Q: The target is a glutamine amidotransferase domain-containing protein from Bdelloidea: MLTKGSTSIMDNCMGYDFATEITFMPNATDSRLFGKNAPKSVLKYLQEEPVTANFHNYCMRPENFTADLTLSNFYKILSISEDLENKTFISTIESQKYPIFGVQWHPEKNGFEWRPNTTIPHSKNAVTVMQYMANFFTDQGKFISLLFFQ

The starting nanobody, numbered sequentially along its chain, is: QVQLVESGGGSVQAGGSLRLSCAASGSISNIRIMGWFRQAPGKEREGVAALLTPSGSTYYADSVKGRFTVSLDNAKNTVYLQMNSLKPEDTALYYCAASPYRTKRPFNEDYIKYWGQGTQVTVSA

This is the structural model for those sequences.
Amino acid sequence: MLTKGSTSIMDNCMGYDFATEITFMPNATDSRLFGKNAPKSVLKYLQEEPVTANFHNYCMRPENFTADLTLSNFYKILSISEDLENKTFISTIESQKYPIFGVQWHPEKNGFEWRPNTTIPHSKNAVTVMQYMANFFTDQGKFISLLFFQ
Amino acid sequence: QVQLVESGGGSVQAGGSLRLSCAASGSISNIRIMGWFRQAPGKEREGVAALLTPSGSTYYADSVKGRFTVSLDNAKNTVYLQMNSLKPEDTALYYCAASPYRTKRPFNEDYIKYWGQGTQVTVSA
């Protein structure tokens, strides 16, 4: 729904072909995705190392998300990042009630997409982050949706 | 493959100025950080100044804030370090550095992928 042609809340952004850190929102550690069962090392890598690969030309800005009460009542923001012009965008969201998760970044690329002249992070820590995301989605089961804000 | 070539080092008296240049060539389209590190004799290498691309955001070590300015000429793919009010403790081998990663921790050497050979700066009392 969020990514299916709704351009009124999506802005152009410089989000194509870069890796960066995420910044967790204050209550992200109470979330299903980044809560108690997320290894502290994964949370550290996400915050401190450029392990989130971004390949998008559109971004959701926090102010636009917050102003849309239908959206902000259904999802909570877990993390933000800055694009290549240092403008803030939402990087991770989670449904308030349902096992529905959205990421703007591409955790799957870290271990599997080795192309010359791209910025996809392939460090051991970047691969560890990818593995956590994959294991989380497999273990959670039912209504997991991975959203890419392209 | 990225190559970095420094120039502009030399000797100067305290209070003087120097401008370092670093020309980048090769596969440079995905470089997200360009900057400068330095290593004084007997000390560990330390970050001095960095510039994020394309935003132009800059970072400085506390010891050089207000005296040093990092800048980029995009047409020449050349990063500069203007060093004013030089002190004897600025004496070091200065390295150009570049990273394909966009990080708020530009002085963490773990994320620096490309290094120049270094250019000597000597500041006499």

A: All structures and binding outcomes here come from computation, not measurement.

Q: The first step is Asn30His + Pro100Val. What do those binder residues touch, and what happens?

A: Asn30 in CDR1 hydrogen-bonds to the backbone of target Asn117 and rests against Thr119, which Pro100 in CDR3 grazes. The pair is predicted to boost binding and becomes the incumbent. His30 lies against Asn117 and Thr119, while Val100 brushes Thr118 and Thr119. A better fit to this loop may explain the gain, but neither mutation can be credited alone.

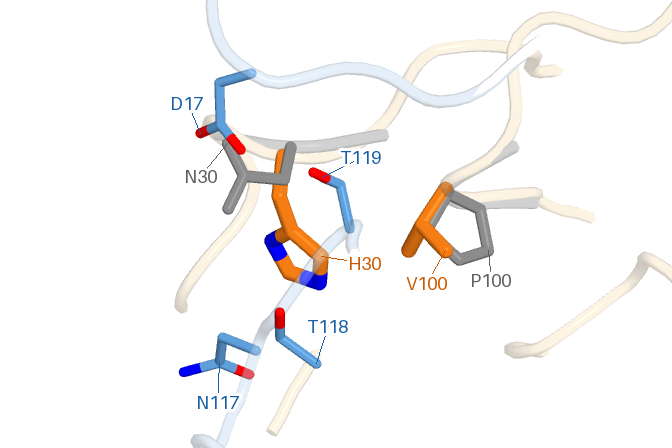
Asn30His + Pro100Val near target Asn117 and Thr119, with old side chains gray, new ones orange and target residues blue. Only one of the repeated predictions is pictured each time, with dashes for its possible hydrogen bonds; some don't hold up in repeat predictions, and the text doesn't count them.

Q: What about Tyr101Asp + Tyr111Val?

A: Both CDR3 tyrosines lean on target Pro50, and Tyr101 also on Pro121. The calculation strongly disfavors the pair and yields no reliable pose. Stripping both rings from a proline surface and adding a charge plausibly undermines the interface.

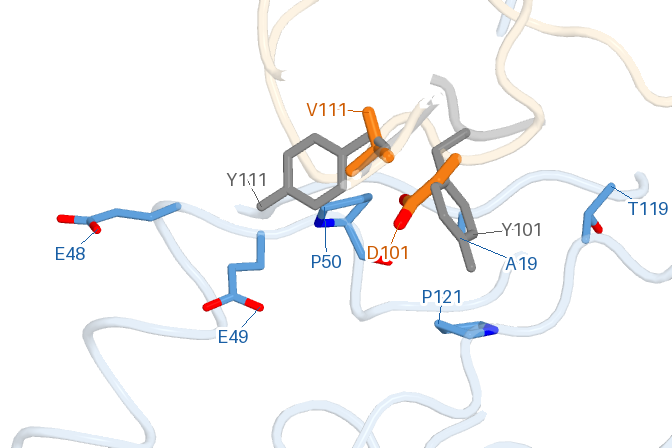
Tyr101Asp + Tyr111Val laid onto the earlier pose, near target Glu49, Pro50 and Pro121.

Q: And Arg105Pro?

A: Arg105 in CDR3 lies along target Glu48 and hydrogen-bonds to its backbone. The mutation is expected to hurt. Pro105 makes no lasting contact, and binder Thr103 loses its hydrogen bond to target Glu21. Proline cannot donate a hydrogen bond and may also distort the loop.

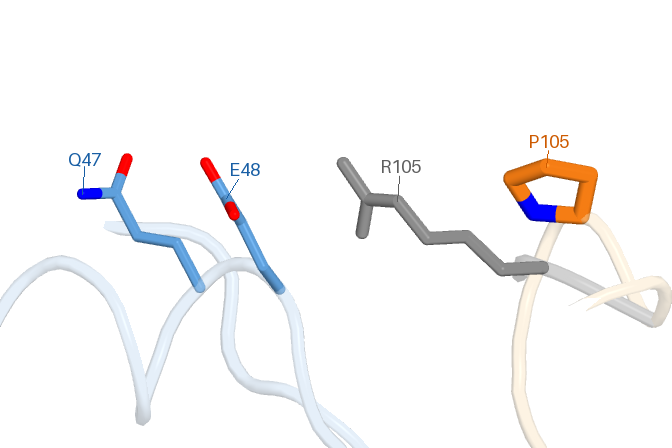
Arg105Pro beside target Gln47 and Glu48.

Q: How does Leu52Gln + Pro54Val fare in CDR2?

A: Leu52 has no consistent contact, while Pro54 sits against target Met14 and Leu84. This step is favored by the calculation and gives the new incumbent. Gln52 hydrogen-bonds to target Asn86, and Val54 keeps the Leu84 contact. Pairing an amide with an amide may help, though the two mutations are not tested separately.

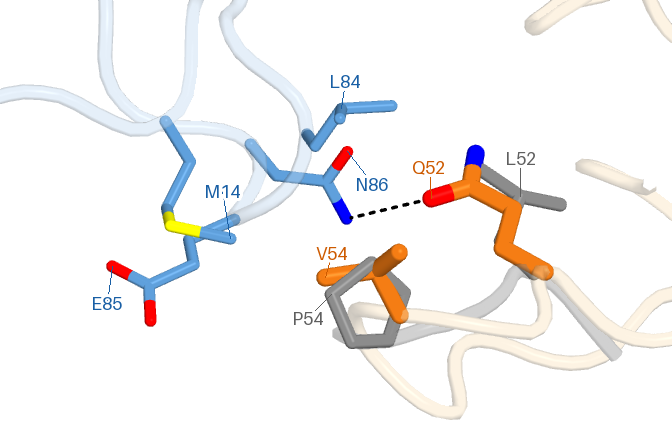
Leu52Gln + Pro54Val with target Met14, Leu84 and Asn86.

Q: What does Thr103Ser do?

A: Thr103 in CDR3 hydrogen-bonds to target Glu21 and touches Pro50. Predicted binding is essentially unchanged, so the incumbent stays. Serine keeps both contacts, suggesting that threonine's methyl group is dispensable.

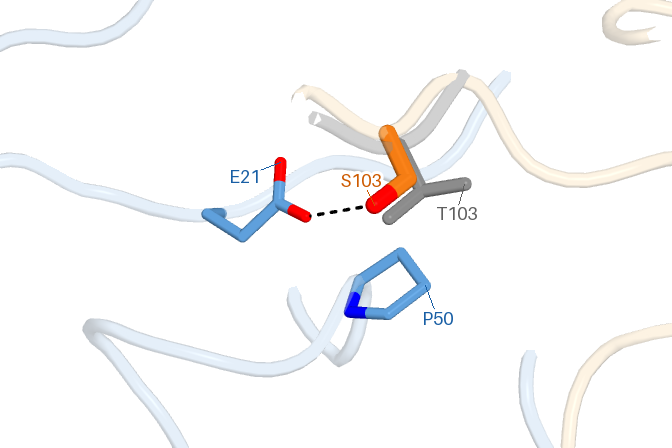
Thr103Ser next to target Glu21 and Pro50.

Q: And Ser57Ile + Arg102Tyr?

A: Ser57 in CDR2 hydrogen-bonds to target Asn86. Arg102 in CDR3 forms a salt bridge with Glu82, lies against Phe18 and Leu84, and hydrogen-bonds to Ala19, Thr20 and Asn86. The combination is predicted to diminish binding.

Tyr102 keeps the backbone bonds to Ala19 and Thr20 but cannot form the salt bridge. Ile57 merely touches Asn86, and binder Gln52 and Ser55 also lose their bonds to it. Either set of losses could be responsible.

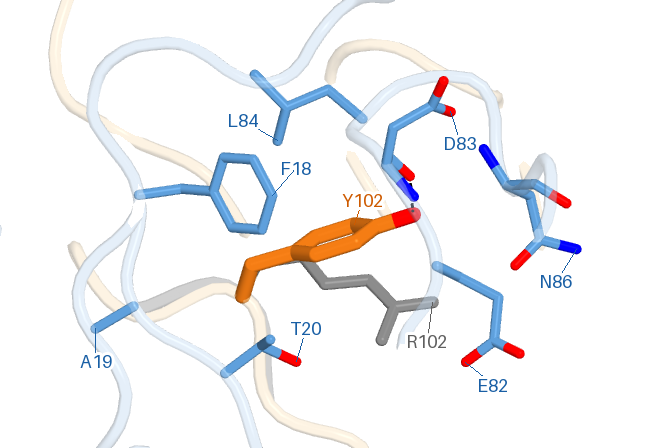
Arg102Tyr among target Phe18, Thr20, Glu82, Leu84 and Asn86.

Q: What comes of Arg105His?

A: In the incumbent, Arg105 rests against target Glu48. The calculation finds little difference, and arginine is retained. His105 hydrogen-bonds to the Glu48 backbone. Taken with the proline result, this suggests the position needs some contact or an undistorted loop more than a firm positive charge.

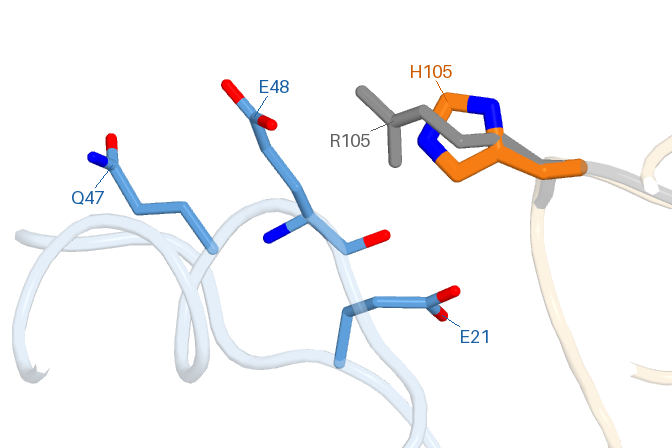
Arg105His near target Gln47 and Glu48.

Q: What about Tyr101Arg?

A: Tyr101 lies against target Pro50 and Pro121. Arginine here is disfavored by the calculation. It still reaches both prolines and adds a hydrogen bond to the Thr119 backbone, so the contacts alone do not explain the decline. A flexible, charged chain may suit prolines less well than tyrosine's flat ring.

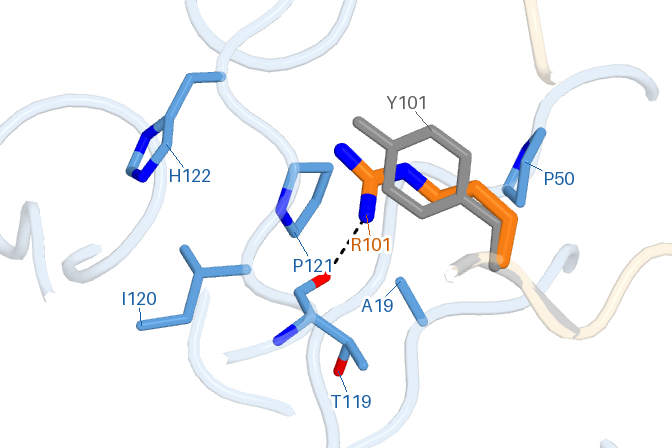
Tyr101Arg with target Pro50, Thr119 and Pro121.

Q: And Tyr101His + Tyr111Arg?

A: Tyr101 covers the same prolines, and Tyr111 rests on target Glu49 and Pro50. Together these mutations are expected to hurt. His101 touches Ala19 and both prolines and bonds to the Thr119 backbone, while Arg111 forms a salt bridge with Glu49 and still meets Pro50. The new polar contacts may not repay the loss of the larger rings.

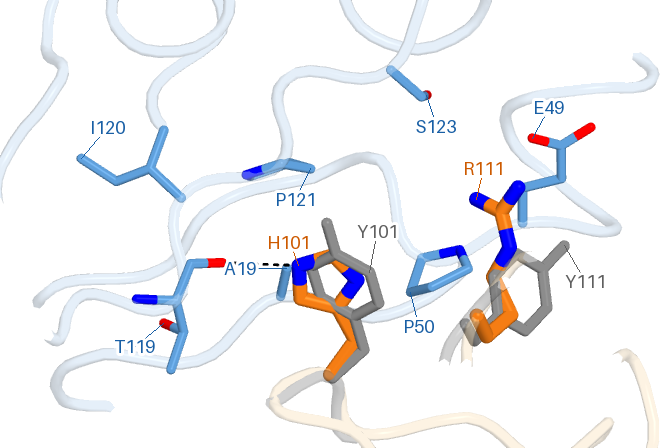
Tyr101His + Tyr111Arg around target Glu49, Pro50, Thr119 and Pro121.

Q: How does Ser57Glu + Tyr101Phe turn out?

A: Ser57 hydrogen-bonds to target Asn86, and Tyr101 contacts Pro50 and Pro121. The step is predicted to diminish binding sharply. Both replacements keep those contacts, although binder Gln52 loses its bond to Asn86, so the size of the drop is largely unexplained. Glu57 could be repelled by target Glu82 and Glu85, or tyrosine's hydroxyl could matter.

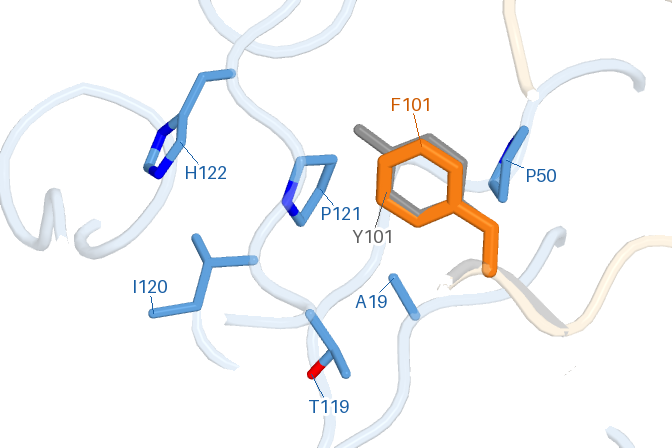
Tyr101Phe near target Pro50 and Pro121.

Q: What happens with Ser55Ile + Tyr101Gly?

A: Ser55 in CDR2 touches target Glu85 and hydrogen-bonds to Asn86, while Tyr101 spans the two prolines. This pair is expected to hurt badly. Ile55 sits against Glu85 and Asn86 without the hydrogen bond, and Gly101 only skims Ala19 and Pro50. Losing the ring and losing the bond may both contribute.

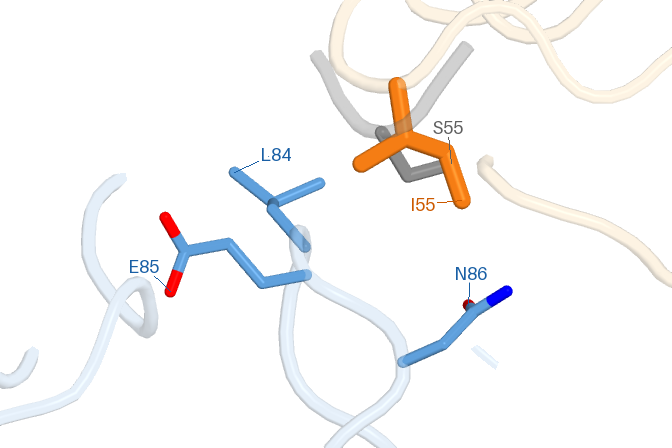
Ser55Ile beside target Leu84, Glu85 and Asn86.

Q: And Arg102Asn?

A: Arg102 contacts target Phe18 and Leu84, pairs with Glu82, and bonds to Ala19, Thr20 and Asn86. The calculation disfavors the mutation. Asn102 keeps the backbone bonds and the Phe18 and Leu84 contacts, but loses the salt bridge and the side-chain hydrogen bonds. Tyrosine also lacks that salt bridge, so arginine's reach and charge probably matter.

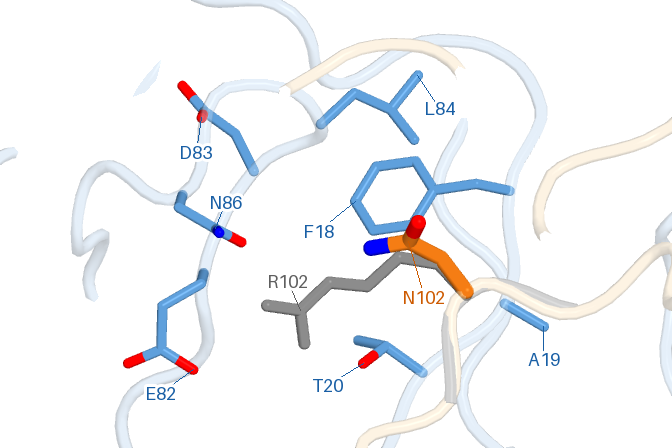
Arg102Asn with target Phe18, Thr20, Glu82, Leu84 and Asn86.

Q: What does Tyr111Phe do?

A: Tyr111 lies against target Glu49 and Pro50. The mutation is predicted to boost binding and joins the incumbent. Phe111 keeps both contacts, and the backbone of binder Gln1 gains a hydrogen bond to target Asn117. The reason is uncertain, but the ring may supply the useful contact while the hydroxyl, which bonds to Glu49 only in some models, adds little.

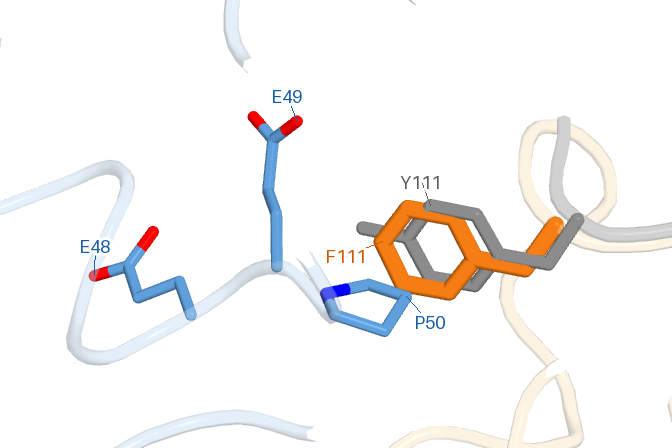
Tyr111Phe beside target Glu49 and Pro50.

Q: What about Arg32Ser + Val54Ile?

A: Arg32 in CDR1 forms a salt bridge with target Asp17 and bonds to its backbone, while Val54 touches Leu84. The pair is disfavored by the calculation. Ser32 loses Asp17 and only grazes Leu84, whereas Ile54 reaches both Met14 and Leu84. The missing charge pair is a plausible cause, though it is not isolated.

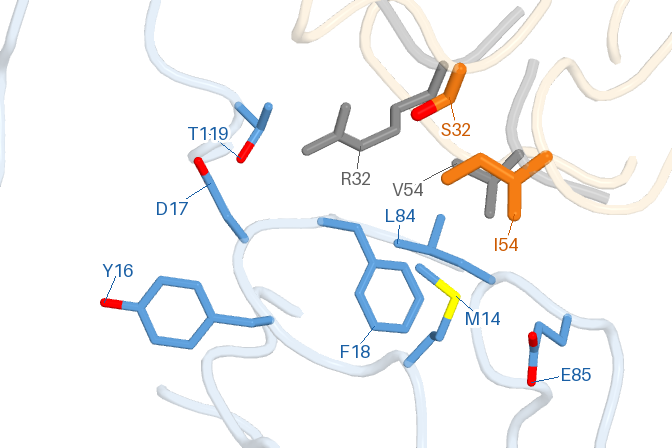
Arg32Ser + Val54Ile near target Met14, Asp17 and Leu84.

Q: And Tyr101Leu?

A: Tyr101 still rests on target Pro50 and Pro121. Leucine is predicted to diminish binding. It touches both prolines, but hydrogen bonds from binder Gln1 to target Asn117 and binder Lys104 to target Thr23 disappear. Hydrophobicity alone seems insufficient, and tyrosine's particular shape may position the binder better.

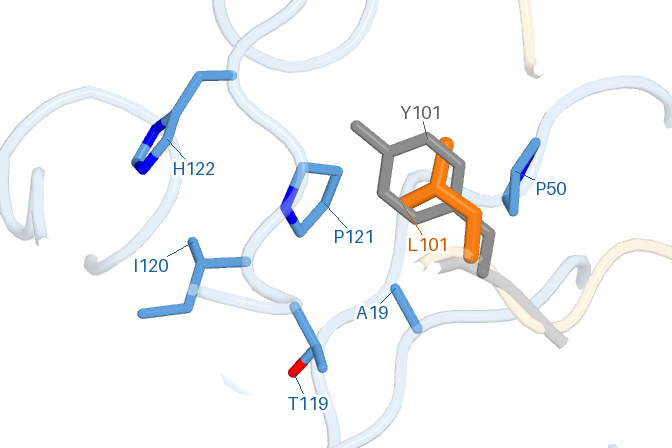
Tyr101Leu with target Pro50 and Pro121.

Q: Which design comes out best overall?

A: It carries Asn30His + Leu52Gln + Pro54Val + Pro100Val + Tyr111Phe. The calculation favors it strongly over the start and models its interface with confidence. Its sequence is: QVQLVESGGGSVQAGGSLRLSCAASGSISHIRIMGWFRQAPGKEREGVAALQTVSGSTYYADSVKGRFTVSLDNAKNTVYLQMNSLKPEDTALYYCAASVYRTKRPFNEDFIKYWGQGTQVTVSA

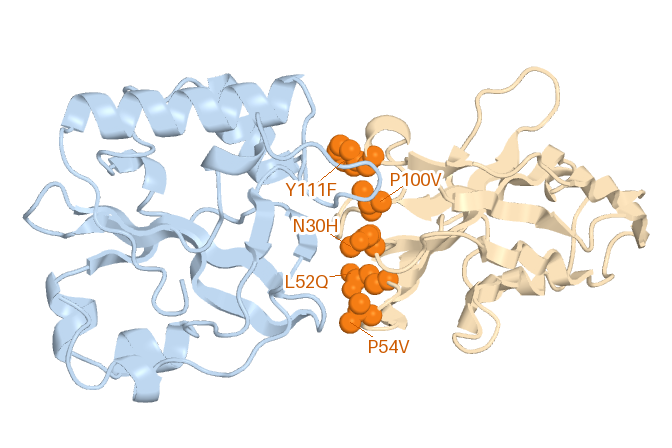
The final complex, with the target pale blue, the binder pale orange and side chains that differ from the start as orange spheres.

Q: What does this target want from a binder?

A: The predictions favor aromatic rings in CDR3 against the target's prolines: tyrosine at 101 for Pro50 and Pro121, and phenylalanine at 111 for Glu49 and Pro50. They favor arginine at 102, where it pairs with target Glu82 while its backbone bonds to Ala19 and Thr20. Serine or threonine at 103 serves target Glu21, and arginine or histidine at 105 serves Glu48.

With less certainty, since these positions change only in pairs, they favor polar Gln52, Ser55 and Ser57 around target Asn86, Val54 against Leu84, Arg32 opposite Asp17, and His30 with Val100 by the Asn117 to Thr119 loop.

They argue against proline at 105, giving up the charge at 102, and replacing Tyr101, since every variant lacking it is predicted to bind less well, even those that add a hydrogen bond or salt bridge.